# Minibinder design against an Actinomycetota DinB-like domain protein

The binder covers a largely helical surface of this DinB-like domain-containing protein, where tryptophans and aliphatic side chains lie among charged residues and adjoining loops. All structures and outcomes here are model predictions, with none measured by experiment.

Target: MTRDEVLERLQHARALFDRRVRAIPPELFDVPVPGGTKTPKQIVAHVAAYEALIVGRLRNARLGETTLYDRDRAGWEIFNARKWAESASADPAQVLEDSNRTFTELIHEIVLLHDDELNSATGITKHVDQSWLHGRSLAEMIAIDGFEHYPKHYIQLEKAAAAAPQV

Starting binder, 86 residues: MKKLIEKILNKKAQENILKHYEEKKEEAKKNGNESSADDIQDLIETFKEGDPEIKLLYYAEFLIFHNKPDKPIEKVRKLLKEVEKE

Modelled complex:
Amino acid sequence: MTRDEVLERLQHARALFDRRVRAIPPELFDVPVPGGTKTPKQIVAHVAAYEALIVGRLRNARLGETTLYDRDRAGWEIFNARKWAESASADPAQVLEDSNRTFTELIHEIVLLHDDELNSATGITKHVDQSWLHGRSLAEMIAIDGFEHYPKHYIQLEKAAAAAPQV
Amino acid sequence: MKKLIEKILNKKAQENILKHYEEKKEEAKKNGNESSADDIQDLIETFKEGDPEIKLLYYAEFLIFHNKPDKPIEKVRKLLKEVEKE
């Protein structure tokens, strides 16, 4: 996969995510999605938290710094629970602003990659926690936590947008 | 394209994925991790309700997390790329 293909897939899937967020009435942004416990605000923050993990891993790898282990099965449970709790009390406008800034940072870090760095199972991948990657490439990491992650939340956001306000 | 997705992600494969997620949910409950159990339940519902593309995304993740051979993963990702072209 080329860097340009990764950028195109990220921008496409993120745009479809953002369209669904914009379709949610503002008064429902901080109300749990029908059938769930999470609000659209929390979902936006959750997606941004995974984008920030990618950003941090790519920055550290580019600087030659070893990325501390930040996600595995035990780590993802603690990480997600912390982010859900933080976003539950977060300001909606700040969450949206942070989401947009984090995506911009993600695009900037990926633009700095070369295709061989992106697809190598070695090289700068040594500086990224690989427990769940099993030694796979940075392109695999970006796929799972990035452009394959956004669509997993589309249905939740669609349900929130379809919720009828009380008259 | 739906038939090709269903050939790769057949009923047995979907049942295996769901069984895995149900087991992980029960494990989280046993460990007192209610937040994780809620996250896994949301995942289960999204997988069940999702169209074939969404199910295929979860299948790719499942294959990676279980360290399956790269060839099946590449097939899944090729299909996802073709579906995005519309």
């Amino acid at each position: 996969m080329t860097r340009d293909e990764v950028l195109e897939r990220l921008q496409h899937a993120r745009a479809l995510f953002d369209r669904r967020v914009r379709a949610i009435p503002p008064e429902l942004f901080d109300v749990p999605v029908p059938g769930g416990t999470k609000t659209p605000k929390q979902i936006v923050a959750h997606v941004a938290a995974y984008e920030a993990l990618i950003v941090g891993r790519l920055r550290n790898a580019r600087l030659g710094e070893t990325t501390l282990y930040d996600r595995d099965r035990a780590g993802w449970e603690i990480f997600n629970a912390r982010k859900w709790a933080e976003s539950a009390s977060a300001d909606p406008a700040q969450v949206l602003e942070d989401s947009n800034r984090t995506f911009t940072e993600l695009i900037h870090e990926i633009v700095l990659l070369h295709d061989d760095e992106l697809n190598s199972a070695t090289g700068i991948t040594k500086h990224v926690d690989q427990s769940w990657l099993h030694g796979r490439s940075l392109a695999e990491m970006i796929a799972i936590d990035g452009f394959e992650h956004y669509p997993k939340h589309y249905i939740q956001l669609e349900k929130a947008a379809a919720a009828a306000p009380q008259v | 394209m739906k038939k090709l997705i269903e050939k790769i992600l057949n009923k047995k494969a979907q049942e295996n994925i769901l069984k895995h997620y149900e087991e992980k949910k029960e494990e989280a409950k046993k460990n007192g991790n209610e937040s994780s159990a809620d996250d896994i339940q949301d995942l289960i519902e999204t997988f069940k309700e999702g169209d074939p593309e969404i199910k295929l995304l979860y299948y790719a993740e499942f294959l990676i997390f279980h360290n399956k051979p790269d060839k099946p993963i590449e097939k899944v990702r090729k299909l996802l790329k073709e579906v995005e072209k519309e």

At the start, binder helix 3 lies by target K38, W76, E77 and W84. Helix 4 runs across target W132, I144, P151 and K152, and helix 5 pairs charges with target R9, R136, E140 and E148. Each round makes several swaps in the parent, the best design so far, so no outcome isolates one swap.

1. The first round combines D39L, E61M and R77H, and predicted affinity falls sharply. The variant cannot be placed reliably on the target. In the parent, D39 forms a salt bridge with target K38, E61 with target K152, and R77 with target E140 and E148. Replacing these charges with largely neutral side chains probably removes anchors from all three contacting helices.

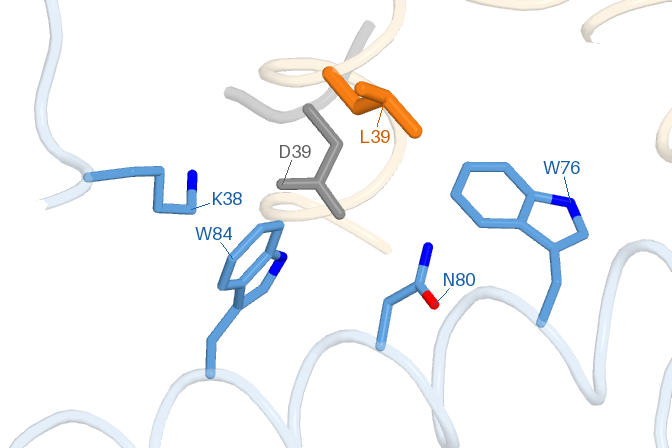
D39L is overlaid on the parent's pose near target K38, W76, N80 and W84, with the old side chain gray, the new one orange and target residues blue. The close-ups each come from a single predicted structure, whose polar contacts are dashed; the description keeps to bonds found in a majority of the models.

2. With N31K, S36A, D38E and I64V, predicted affinity rises. The longer E38 gains a salt bridge to target K38 and a hydrogen bond to target T37, both of which aspartate only grazed. A36 gives up a hydrogen bond to target E77 but rests against both it and W76. V64 trades target I144 for E140 and a backbone hydrogen bond to R136. Position 31 stays off the interface. This variant becomes the parent.

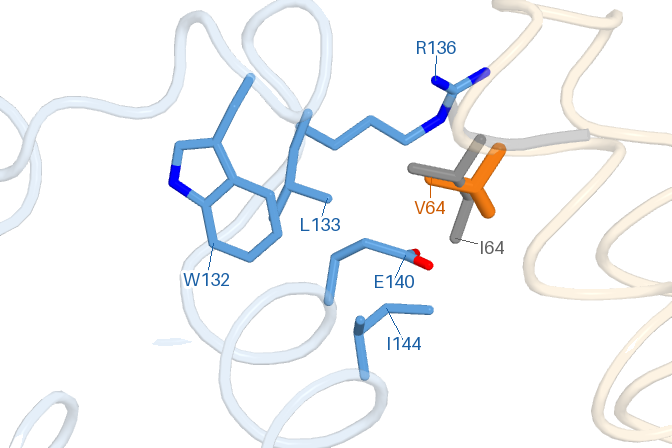
I64V is shown with target W132, L133, R136, E140 and I144.

3. E49W, V64W and R77H lower predicted affinity steeply. W64 reaches more of the target, including W132 and L133, but the binder shifts and its F65 loses those same residues. W49 drops the salt bridge to target K159, and H77 keeps a hydrogen bond to target E148 in place of arginine's salt bridges. The added bulk seems a poor substitute for charge pairing, and the parent stays.

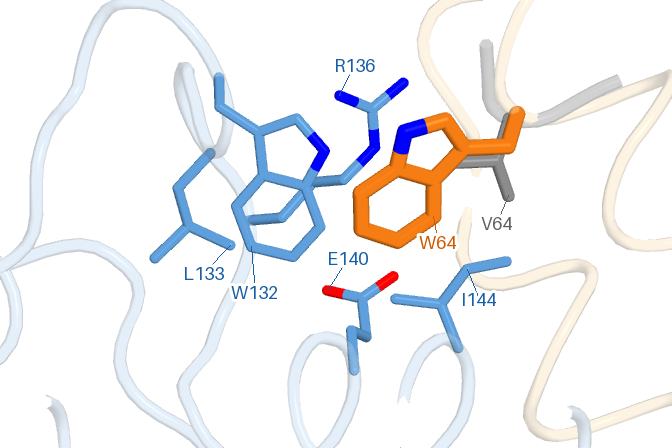
V64W is shown with target W132, L133, R136, E140 and I144.

4. After A36G, D39G, E49A and R77N, predicted affinity decreases greatly. No dependable binding mode emerges. The swaps remove the side chains that pair with target K38, K159, E140 and E148, along with D39's hydrogen bonds to target N80 and W84. The glycines may also loosen helix 3.

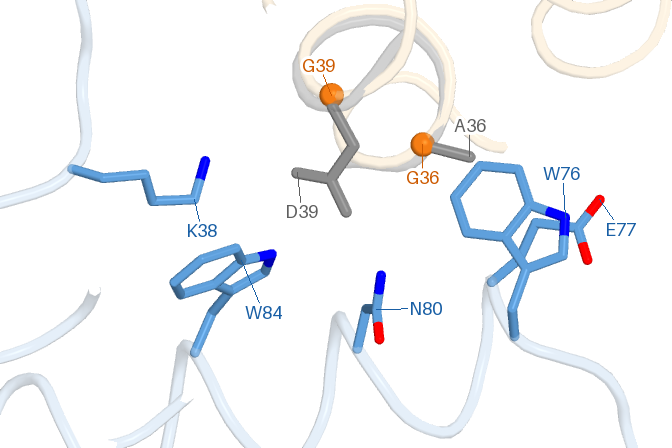
D39G and A36G are overlaid on the parent's pose near target K38, W76, E77, N80 and W84.

5. Next come A36V, D42E, N67W and R77Y, and predicted affinity falls far below the parent's. The binder's position is uncertain. Tyrosine cannot supply R77's positive charge to target E140 and E148, and tryptophan is unlikely to reproduce N67's hydrogen bond to target R136. V36 adds branching beside target W76, while position 42 had little contact to lose.

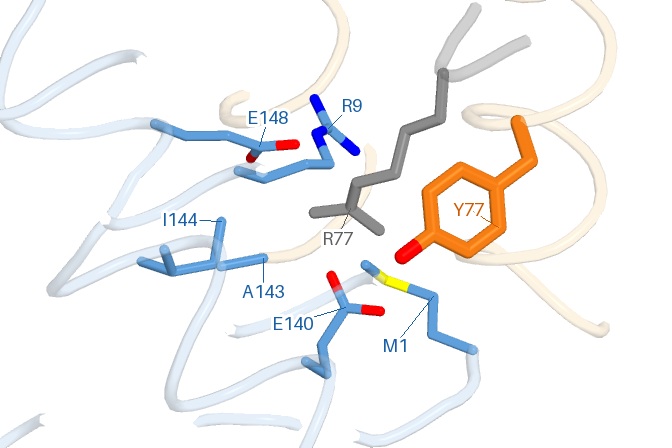
R77Y is overlaid on the parent's pose near target R9, E140, I144 and E148.

6. P52D, L57V and P72D increase predicted affinity. Neither 52 nor 72 holds a lasting contact before or after, and V57 keeps target E148 but lets go of P151. Elsewhere, binder T46 meets target K152, and V64 gains target I144 while losing its bond to R136. These contacts do not clearly explain the gain, though replacing prolines could alter how helices 4 and 5 sit. All three swaps carry forward.

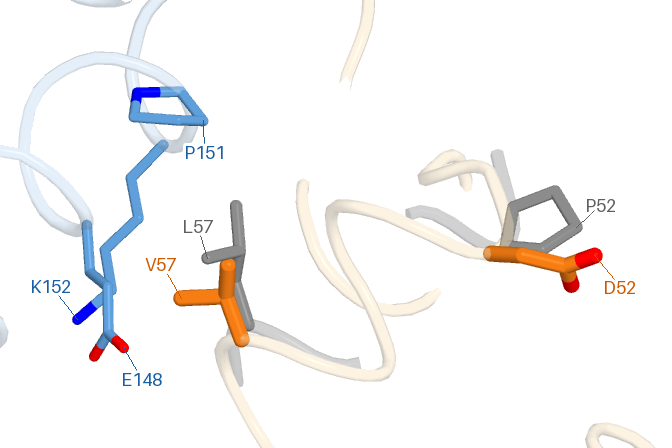
L57V and P52D are shown with target E148, P151 and K152.

7. This round makes D39L, E53Y, N67T and K85Q, and predicted affinity decreases sharply. No pose is trustworthy. Leucine again removes D39's bonds to target K38 and W84, a plausible cause. The parent's N67 also bonds to target R136 and its K85 lies against target Y154, whereas E53 only brushes the target.

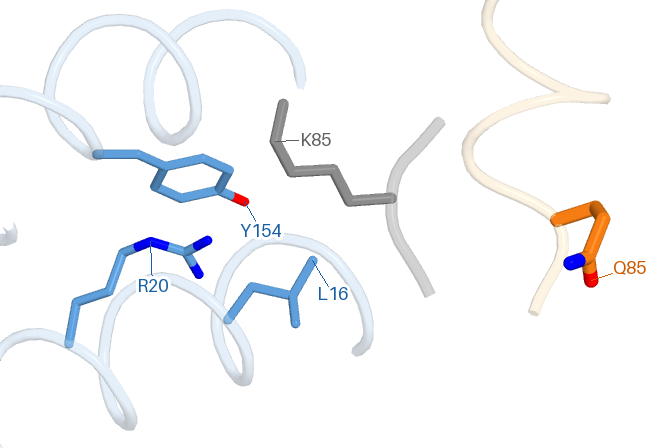
K85Q is overlaid on the parent's pose near target L16, R20 and Y154.

8. T46S, Y58F and K81V raise predicted affinity. S46 hydrogen-bonds to the backbone of target K152, where threonine simply leaned on that residue, and F58 preserves tyrosine's contact with it. V81 settles against target R9, perhaps a better neighbor for valine than for positive lysine. Binder L43, E49 and I54 gain contacts with target K152, I155 and Y154 respectively, suggesting a closer fit along this helix. The variant takes over as parent.

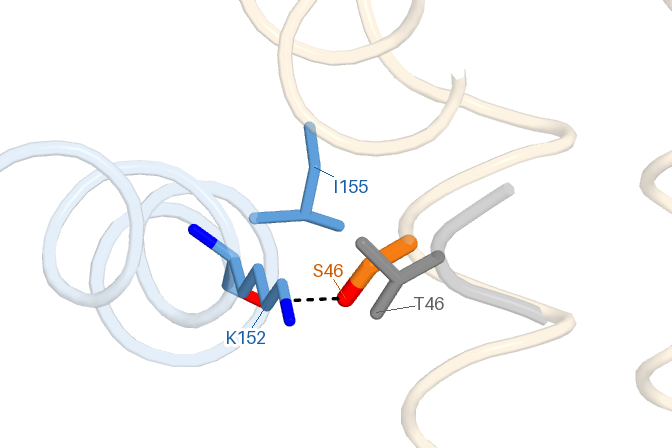
T46S is shown with target K152 and I155.

9. With E38M, F58Y, E61M and F65V, predicted affinity falls a long way. The model finds no settled placement. The methionines cannot form the glutamates' salt bridges to target K38 and K152, and valine lacks the ring that F65 lays against target W132. Y58 restores a residue that earlier parents tolerated, so it is the least likely cause.

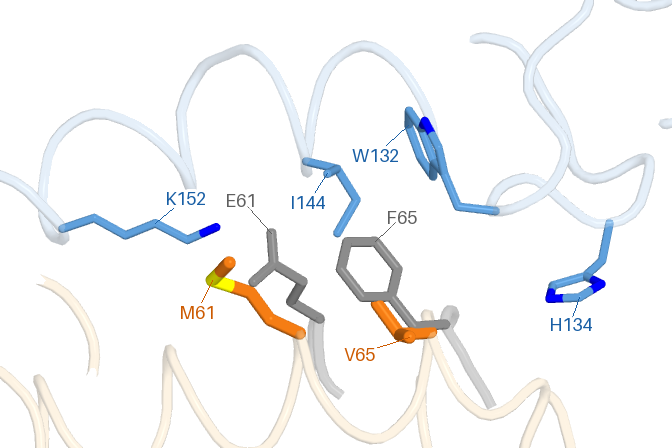
E61M and F65V are overlaid on the parent's pose near target W132, H134, I144 and K152.

10. The swaps are K29E, D70P, R77L and E84Q, and the decrease in predicted affinity is large. Helix 5 loses its salt bridges: P70 leaves target R136, L77 hardly reaches target E148, and Q84 holds target R9 by a hydrogen bond instead. Binder F65 also comes off target W132, and position 29 remains out of contact. Charge pairing along helix 5 appears to matter.

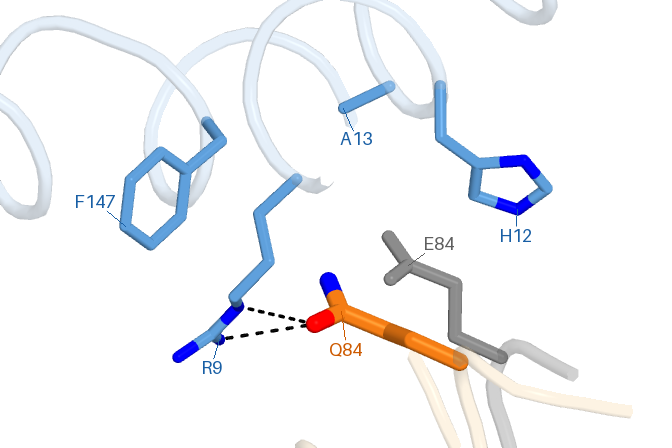
E84Q is shown with target R9, H12, A13 and F147.

11. A36S, I54H and V64S make predicted affinity fall. S36 hydrogen-bonds to the target backbone at E77 and A81 but leaves W76, while binder D39 loses its links to target K38 and N80. H54 gives up target P151 and Y154, and S64 exchanges target E140 for a backbone bond to R136. The new polar bonds apparently do not repay the lost packing and salt bridge.

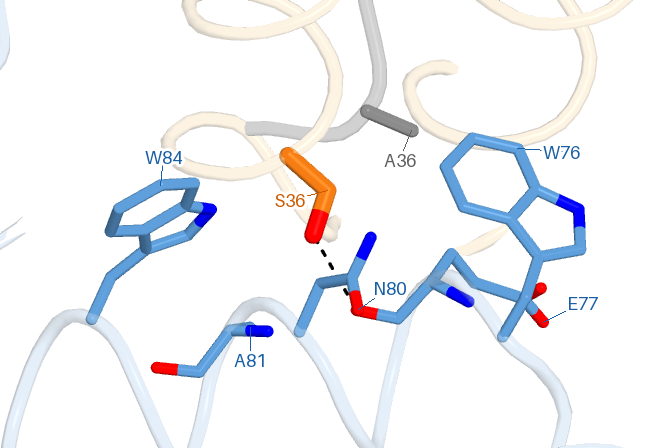
A36S is shown with target W76, E77, N80, A81 and W84.

12. Following D39V, D42N and E53Q, predicted affinity decreases steeply. The binding geometry is unresolved. D42 had a hydrogen bond to target Q156, which asparagine could in principle keep, and E53 had only glancing contact. That points to V39, which can neither pair with target K38 nor hydrogen-bond to N80 and W84 as aspartate does.

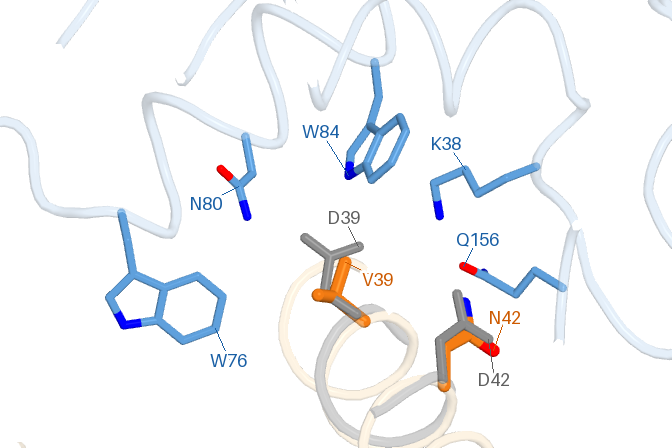
D39V and D42N are overlaid on the parent's pose near target K38, W76, N80, W84 and Q156.

13. E38D, V57S and V64I leave predicted affinity about level. The shorter D38 loses its bonds to target T37 and K38, but binder D42 picks up a salt bridge to that lysine, possibly compensating. S57 keeps target E148 and P151, and I64 keeps target I144 while adding W132 and R136. The parent is retained.

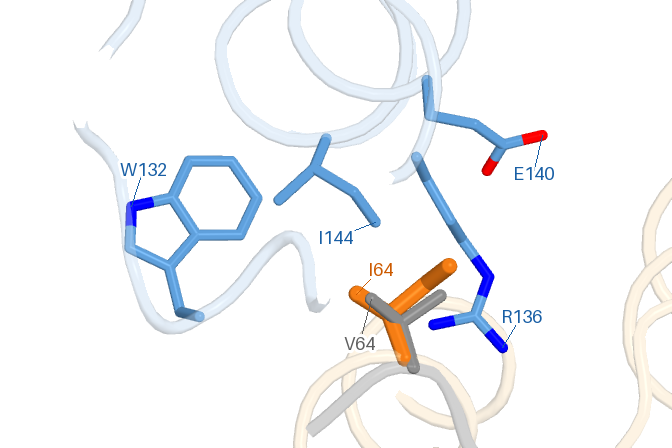
V64I is shown with target W132, R136, E140 and I144.

14. With A36W, V57M, E61W and R77F, predicted affinity falls heavily. The variant has no reliable position on the target. Aromatic rings at 61 and 77 cannot replace the salt bridges to target K152, E140 and E148. W36 and M57 may also crowd spots where small side chains met target W76 and P151.

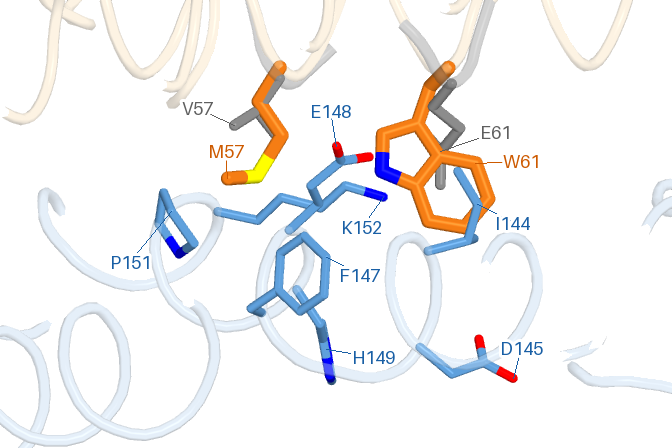
E61W and V57M are overlaid on the parent's pose near target I144, E148, P151 and K152.

15. F65L, N67G and R77L decrease predicted affinity. L65 moves from target W132 and H134 to I144 and R136, and G67 loses touch with the target. Binder K68 and D70 both release target R136, and L77 again forfeits arginine's salt bridges. The binder still docks, but its hold on this loop and the nearby glutamates looks weaker.

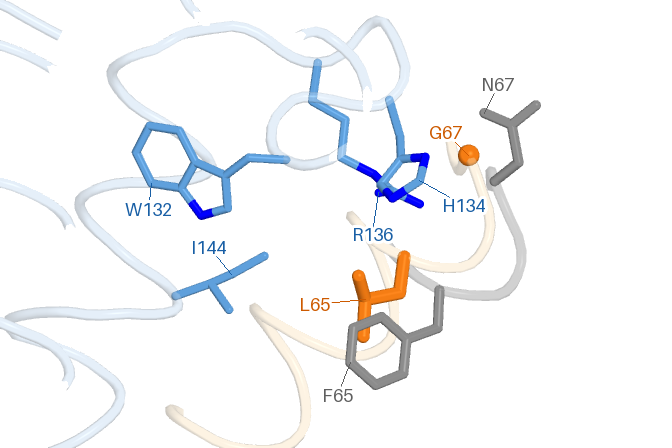
F65L and N67G are shown with target W132, H134, R136 and I144.

The best design is the round 8 variant, which carries N31K, S36A, D38E, T46S, P52D, L57V, Y58F, I64V, P72D and K81V. Its predicted affinity is far above the start's, and its interface is modelled with confidence.

Final binder: MKKLIEKILNKKAQENILKHYEEKKEEAKKKGNESAAEDIQDLIESFKEGDDEIKLVFYAEFLVFHNKPDKDIEKVRKLLVEVEKE

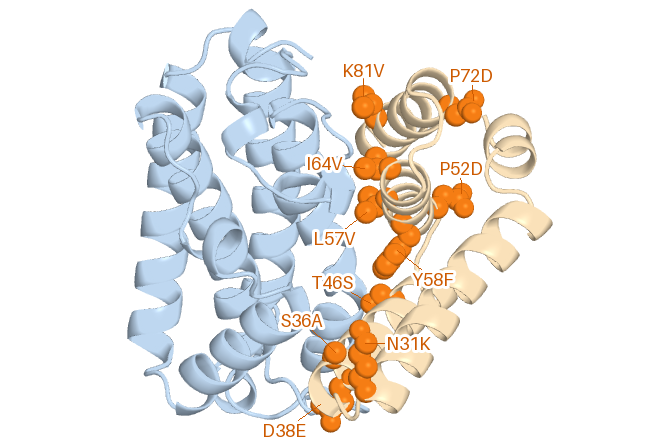
The whole final complex shows the target in pale blue and the binder in pale orange, with side chains that differ from the start as orange spheres.

The predictions favor a binder that matches this target's charges: aspartate at 39 for target K38, N80 and W84, glutamate at 61 for target K152, and arginine at 77 for target E140 and E148. Every variant that replaces one of these has lower predicted affinity, although always alongside other swaps. Binder E38, E49, D70 and E84 add pairings with target K38, K159, R136 and R9, and N67 helps hold the target loop at H134 and R136.

Between the charges, the predictions favor modest side chains: alanine at 36 by target W76, serine at 46 by the target K152 backbone, isoleucine at 54 by target P151 and Y154, valine or isoleucine at 64 by target I144, and valine at 81 by target R9. Phenylalanine suits 58 against target K152 and 65 against target W132. They disfavor replacing salt bridges with hydrophobic residues, putting tryptophan into small sites, and trading nonpolar packing at 36, 54 and 64 together for polar groups.